Fitting a helical minibinder to RecU

A phenylalanine on a strand of the Holliday junction resolvase RecU, from Mycoplasmatota, lies among the hydrophobic side chains that meet the first two helices of this minibinder. All structures here are computed, and each change in binding reflects how a model rates the predicted interface, with nothing measured.

Target: MKNKGMFLESLLNKTISFYEKNMVGMFHKKPIPINFNSVKKGREVNQAWIASKSTVDYYGIYKGIFIAFEAKSTRLKSLPLVNIKYHQIDYLNKVNTLGGLGFFVIYYDTYDEYFLLLPGDLEGLDQKSLNIDVARKKGYSLEVMYPGILDFASVLDNLL

Starting binder: MTHFGKFIRQNFKALLEKNKDDPEMLEKRFNAFQLFVHMQDAEHQAEAWEIIGEVSAEFARENS

In silico complex, binder last:
Amino acid sequence: MKNKGMFLESLLNKTISFYEKNMVGMFHKKPIPINFNSVKKGREVNQAWIASKSTVDYYGIYKGIFIAFEAKSTRLKSLPLVNIKYHQIDYLNKVNTLGGLGFFVIYYDTYDEYFLLLPGDLEGLDQKSLNIDVARKKGYSLEVMYPGILDFASVLDNLL
Amino acid sequence: MTHFGKFIRQNFKALLEKNKDDPEMLEKRFNAFQLFVHMQDAEHQAEAWEIIGEVSAEFARENS
């Protein structure tokens, strides 16, 4: 059985390498959860982030703004929300609260469509899945540029 | 200056310029920028902090 998300991961790795080489943005694929320096200074550190395994965990800096994103893919018309853990949504929301930009990159393999979605776009869903029709309505469509660059930087420019 | 160093300088200058008129957002975005720095290896962290200091001083002179 082939690894899930291997195509999207390969595409993103090519993309971030291209961005770094051309001084567009510096992004790293690193499976280490980011611990926020909480003002509570307590034992209320979000341990779910530390314990959570992530096969795709990207972070970087773009035009002075901290960027963090998760990548998900599905062969189905709908991405099951069990594949998006609450701590991932909470983590990306915290990035946004810090003045950064946290998001999901979602690939619908059968349709060959890519979307950028904000964590808030996932929190308001009535269903336990993210249907591609909802992604088309709420998300930002991402284009693959020749020769195999997933252009999310153009969308970042619109969001900043 | 290294490739990493050039990138840090460029991005920190952009952060300061974009947020110079919004002290609350500047503080937030600088805290997030520091998170990026803290995720780098020790050599890059040291280089980044040196550059942050240099750029901060340059910015203060240009905007005082």
């Amino acid at each position: 059985m082939k690894n899930k998300g291997m195509f999207l991961e390969s595409l993103l790795n090519k993309t971030i390498s291209f961005y770094e080489k051309n001084m567009v943005g510096m992004f790293h694929k690193k499976p280490i959860p980011i611990n926020f320096n909480s003002v509570k200074k307590g034992r209320e550190v979000n341990q779910a982030w530390i314990a959570s395994k992530s096969t795709v965990d990207y972070y970087g800096i773009y035009k002075g703004i901290f960027i963090a994103f998760e990548a998900k893919s599905t062969r189905l018309k709908s991405l099951p929300l069990v594949n998006i853990k609450y701590h991932q949504i909470d983590y990306l929301n915290k990035v946004n609260t810090l003045g950064g930009l946290g998001f999901f990159v979602i690939y619908y393999d059968t349709y060959d469509e890519y979307f950028l979605l904000l964590p808030g776009d996932l929190e308001g869903l009535d269903q336990k899945s993210l249907n591609i029709d909802v992604a088309r309505k709420k998300g930002y469509s991402l284009e693959v540029m020749y020769p195999g660059i997933l252009d999310f930087a153009s969308v970042l420019d619109n969001l900043l | 200056m290294t490739h990493f160093g050039k990138f840090i300088r460029q991005n920190f200058k952009a952060l300061l310029e974009k947020n110079k008129d919004d002290p609350e957002m500047l503080e937030k975005r600088f805290n997030a920028f520091q998170l990026f720095v803290h995720m780098q290896d020790a050599e890059h962290q040291a280089e980044a902090w040196e550059i942050i200091g240099e750029v901060s001083a340059e910015f203060a002179r240009e905007n005082s």

Replacements are always in the binder, and each step is compared with the template, the best design so far.

Q: What does H38L/M39A, in helix 2, do?

A: The modelled interface improves, and this becomes the template. Alanine keeps methionine's contact with target Y59 but gives up I34, while position 38 has no steady partner before or after. Binder R29 also loses its hydrogen bond to the target G99 backbone, so the contacts do not explain the gain.

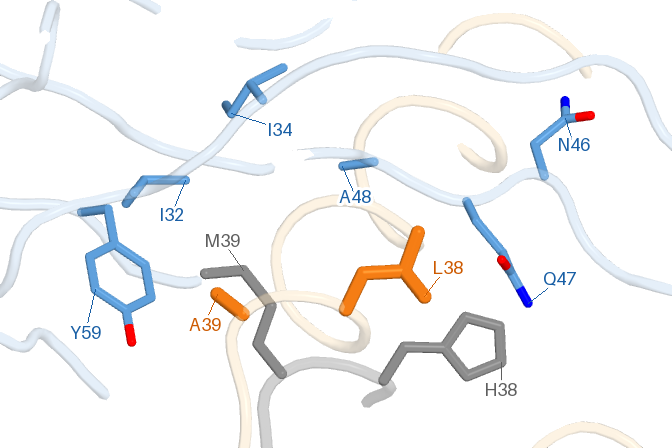
H38L/M39A near target I34 and Y59, with old side chains gray, new ones orange and target residues blue. Dashes in these pictures mark polar contacts in a single prediction; the text counts only contacts that most of the models share.

Q: How does K18D/H44N, in helices 1 and 3, fare?

A: It is strongly disfavored by the calculation. Neither original residue touches the target steadily. D18 only grazes target K63 and N44 stays clear, leaving no evident cause at the interface.

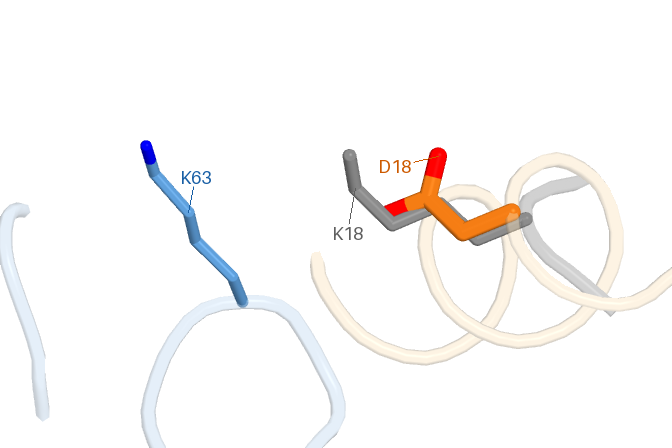
K18D beside target K63.

Q: What follows from K6L/A39Q, in helices 1 and 2?

A: This pair is inferior by the score. Leucine, like lysine, just brushes target M23. Glutamine keeps target Y59 and adds target F36, but a polar amide may sit poorly between aromatic rings. Neither replacement is isolated.

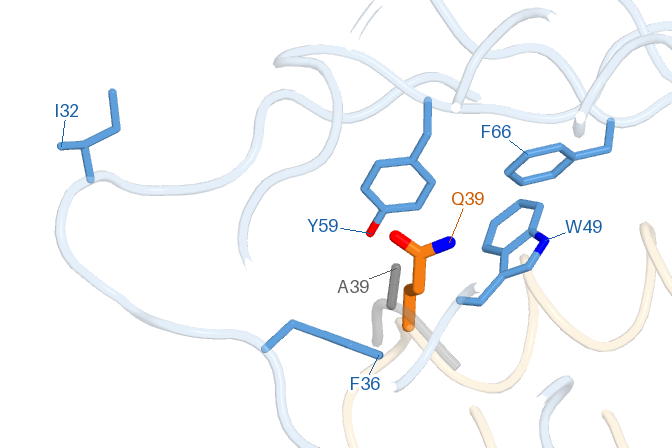
A39Q with target F36, Y59 and F66.

Q: What about F33M/A39Y, both in helix 2?

A: The modelled interface deteriorates sharply. M33 still meets target I61, and Y39 adds a hydrogen bond to target Y91 while keeping Y59. Binder F36, however, loses target H28, and binder H3 and F7 lose their packing against target E20. The pair may shift the helices on the site.

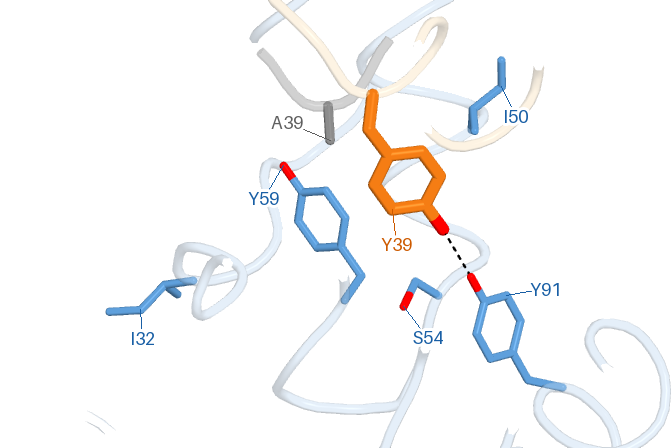
A39Y with target Y59 and Y91.

Q: How does helix 2 respond to F36R/L38M?

A: Predicted binding weakens greatly, and the model cannot place the binder reliably. In the template, binder F36 nestles among target M26, H28, Y59, G60, I61 and F66, whereas L38 has no steady partner. Putting a charge in that largely nonpolar pocket is the likelier cause.

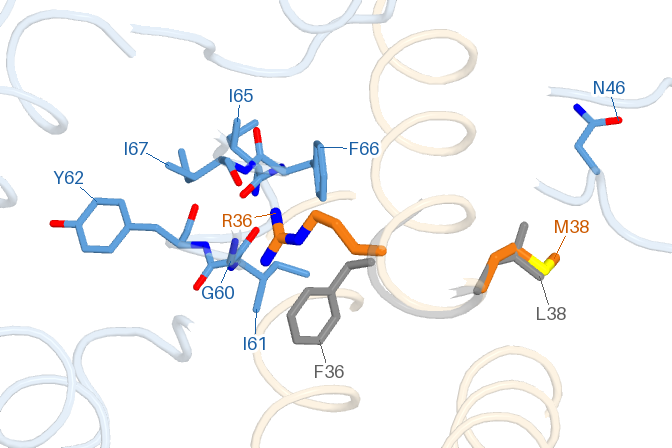
F36R/L38M, overlaid on the template's pose, near target G60, I61 and F66.

Q: What does K18D do alone?

A: The calculation disfavors it, though less than when paired with H44N. Aspartate again only skims target K63, so opposite charges nearby bring no evident reward. Its poorer helix propensity could contribute.

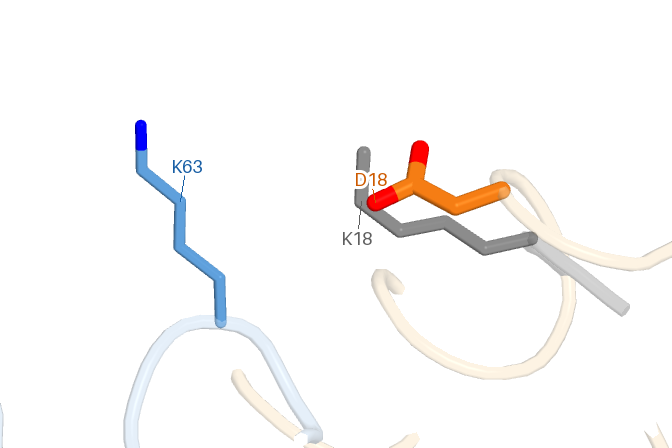
The single replacement K18D near target K63.

Q: What comes of F7Y/A39E, in helices 1 and 2?

A: The variant is far inferior by the score, and its docking is uncertain. Template F7 rests against target E20, M23, G25 and M26, and A39 against Y59. Both replacements add polar groups to nonpolar contacts, so either could be responsible.

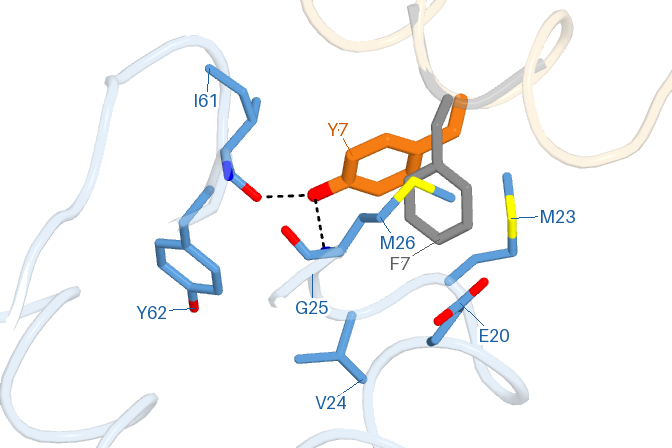
F7Y with target E20, M23, G25 and M26.

Q: What is the effect of K6W, in helix 1?

A: It is predicted to strengthen binding and joins the template. Lysine hardly reaches target M23, but tryptophan lies against it, and binder N11 gains a hydrogen bond to the target Y62 backbone. A broad ring probably covers the methionine better than lysine or the leucine tried earlier.

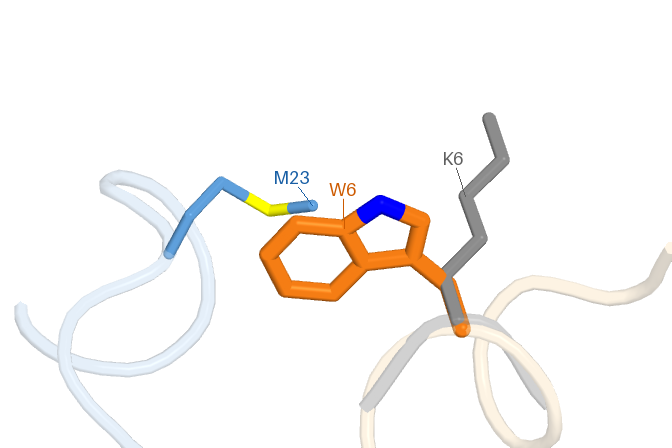
K6W beside target M23.

Q: How does N11T/A32K, in helices 1 and 2, compare?

A: The calculation heavily disfavors it and finds no dependable placement. Template N11 touches target I61 and G64 and hydrogen-bonds to the backbone of Y62, K63 and G64, which the shorter threonine may not reach. Lysine also brings bulk and charge where A32 meets target L98.

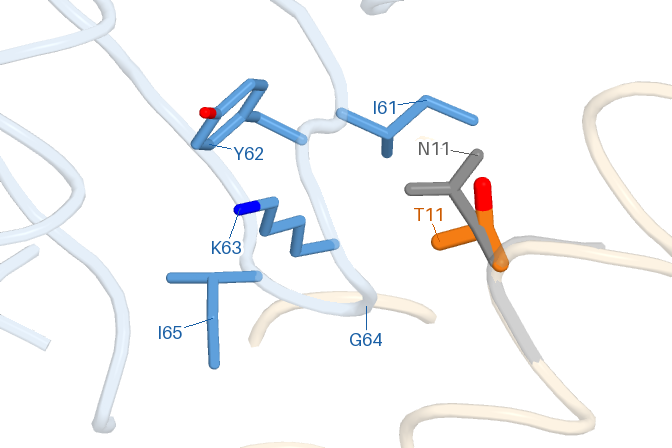
N11T, overlaid on the template's pose, near target Y62, K63 and G64.

Q: What happens with R29L/F36M, in helix 2?

A: The modelled interface deteriorates severely, leaving the binder's position in doubt. Template R29 lies along target I65 and G99, and binder F36 fills its pocket. Methionine is hydrophobic but may be a poor substitute for a flat ring, although R29L could share the blame.

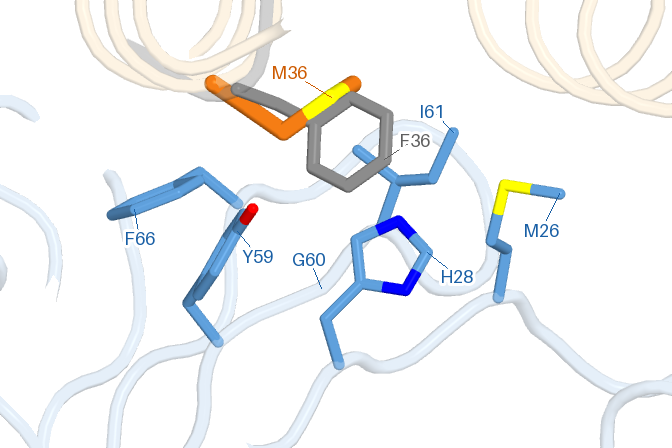
F36M, overlaid on the template's pose, among target M26, H28, Y59, I61 and F66.

Q: And N31Y/L35F, on the same helix?

A: The pair is superior by the score and is carried forward. Position 31 trades target V39 for L98, while position 35 keeps target F36 and F66 and trades I34 for L98. Binder R29 regains its hydrogen bond to the target G99 backbone, and binder K28 and A32 leave target L98. The new rings plausibly cover this hydrophobic patch better, though their shares cannot be separated.

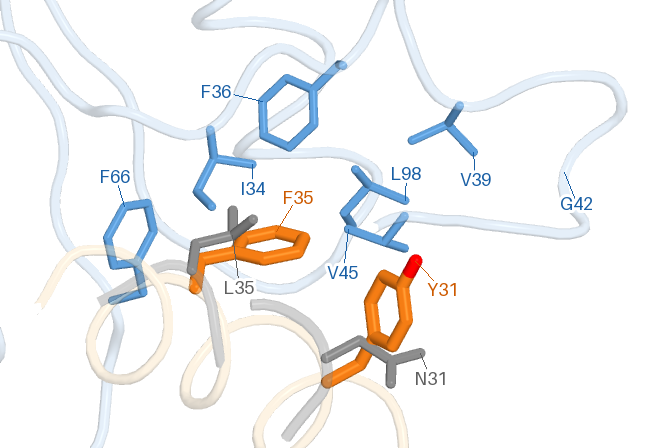
N31Y/L35F with target F36, F66 and L98.

Q: What does the added hydroxyl of F36Y do?

A: It is predicted to weaken binding. Tyrosine retains the pocket contacts and hydrogen-bonds to target H28, but binder N11 loses its bond to the target Y62 backbone. The new bond may not repay the cost of accommodating a polar group.

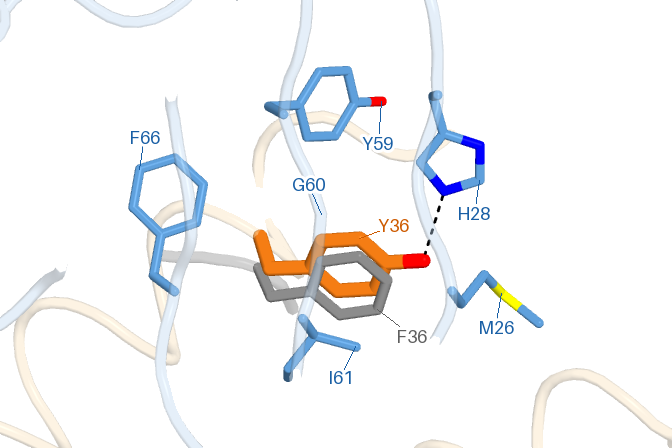
F36Y among target M26, H28, Y59, I61 and F66.

Q: How does F7I, in helix 1, turn out?

A: The modelled interface deteriorates. Isoleucine keeps target M23 and M26 but loses E20 and G25, suggesting that a compact, branched side chain cannot span the surface the ring covers.

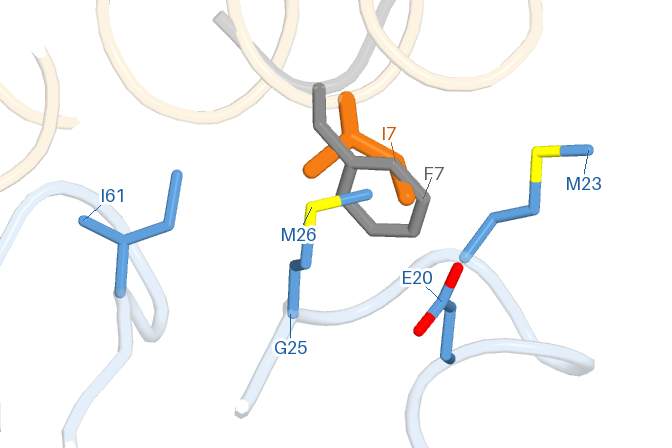
F7I with target E20, M23, G25 and M26.

Q: What results from N11H/L38F, in helices 1 and 2?

A: It is markedly inferior by the score. Histidine keeps the hydrogen bonds to the target K63 and G64 backbone but loses the one to Y62, now simply resting against that residue. Position 38 moves from grazing target I34 and V45 to touching V39. A poorer fit to the target backbone is plausible, but L38F clouds the inference.

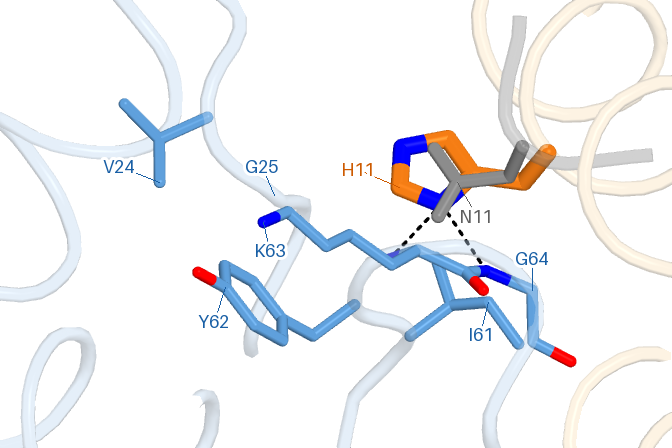
N11H near target I61, Y62, K63 and G64.

Q: Where does F33H/F36L, in helix 2, lead?

A: The calculation strongly disfavors it and yields no trustworthy complex. Template F33 covers target I61 and G64, next to the pocket holding binder F36. One ring becomes polar and the other gives way to a smaller side chain, probably undermining the hydrophobic center.

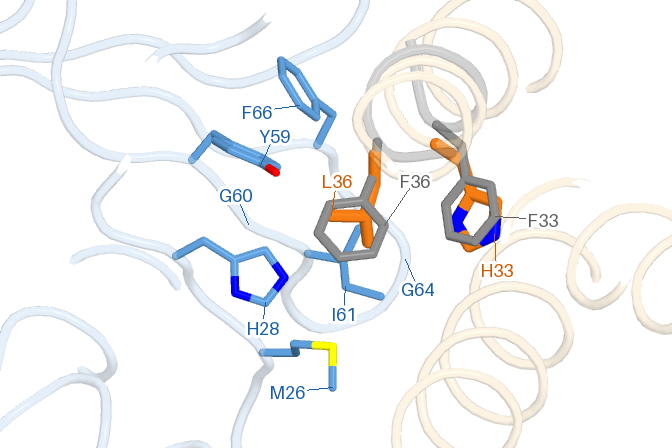
F33H/F36L, overlaid on the template's pose, near target I61, G64 and F66.

Q: What does F33I do by itself?

A: It is predicted to weaken binding greatly. Isoleucine keeps target I61 but loses G64, and binder N11 and K28 lose hydrogen bonds to the backbone of target Y62 and T97, respectively. The ring's shape seems to help seat both helices.

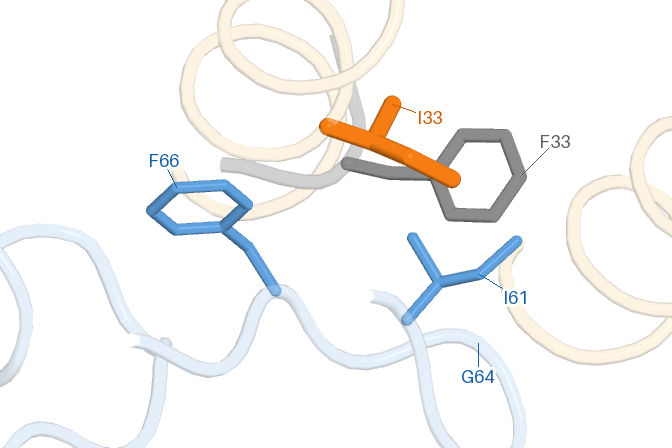
F33I with target I61, G64 and F66.

Q: How does N11F/K28P, in helices 1 and 2, fare?

A: The modelled interface deteriorates badly, with no reliable docking. Phenylalanine cannot make N11's side-chain hydrogen bonds. Proline may distort helix 2 and replaces a lysine that touches target G99 and bonds to the T97 backbone. Either could account for the loss.

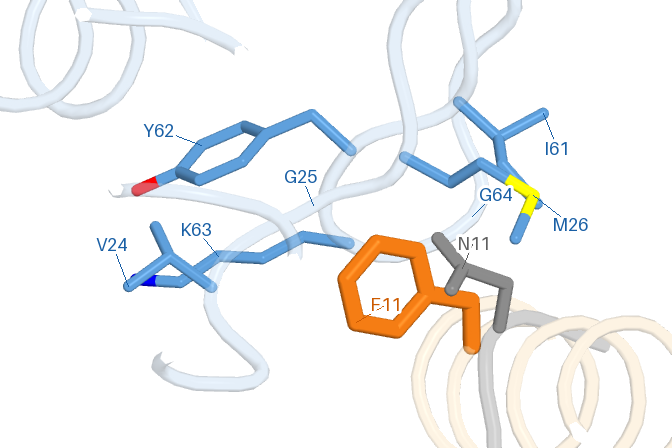
N11F, overlaid on the template's pose, near target Y62, K63 and G64.

The best design overall carries K6W/N31Y/L35F/H38L/M39A. It is far superior to the start by the score, and its interface is predicted with confidence.

Final binder: MTHFGWFIRQNFKALLEKNKDDPEMLEKRFYAFQFFVLAQDAEHQAEAWEIIGEVSAEFARENS

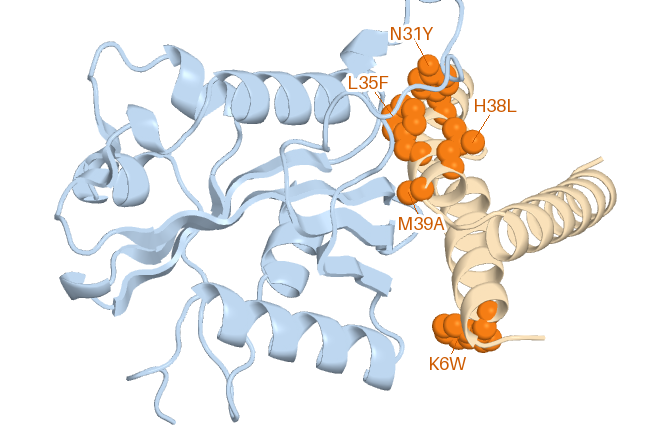
The final complex, with the target pale blue, the binder pale orange and side chains that differ from the start as orange spheres.

The predictions favor an aromatic face on the binder: F36 in the pocket lined by target M26, Y59, I61 and F66, F33 over target I61 and G64, and F7 across target M23 and M26. Around these, they favor W6 on target M23 and the Y31/F35 pair on target L98. Binder N11 supplies a small amide for the target backbone from Y62 to G64, K28 and R29 bond to the backbone at target T97 and G99, and alanine suits position 39, although these preferences rest on paired replacements.

The calculations argue against isoleucine at binder positions 7 and 33, aspartate at 18 and any tested substitute for phenylalanine at 36, even one that adds a hydrogen bond.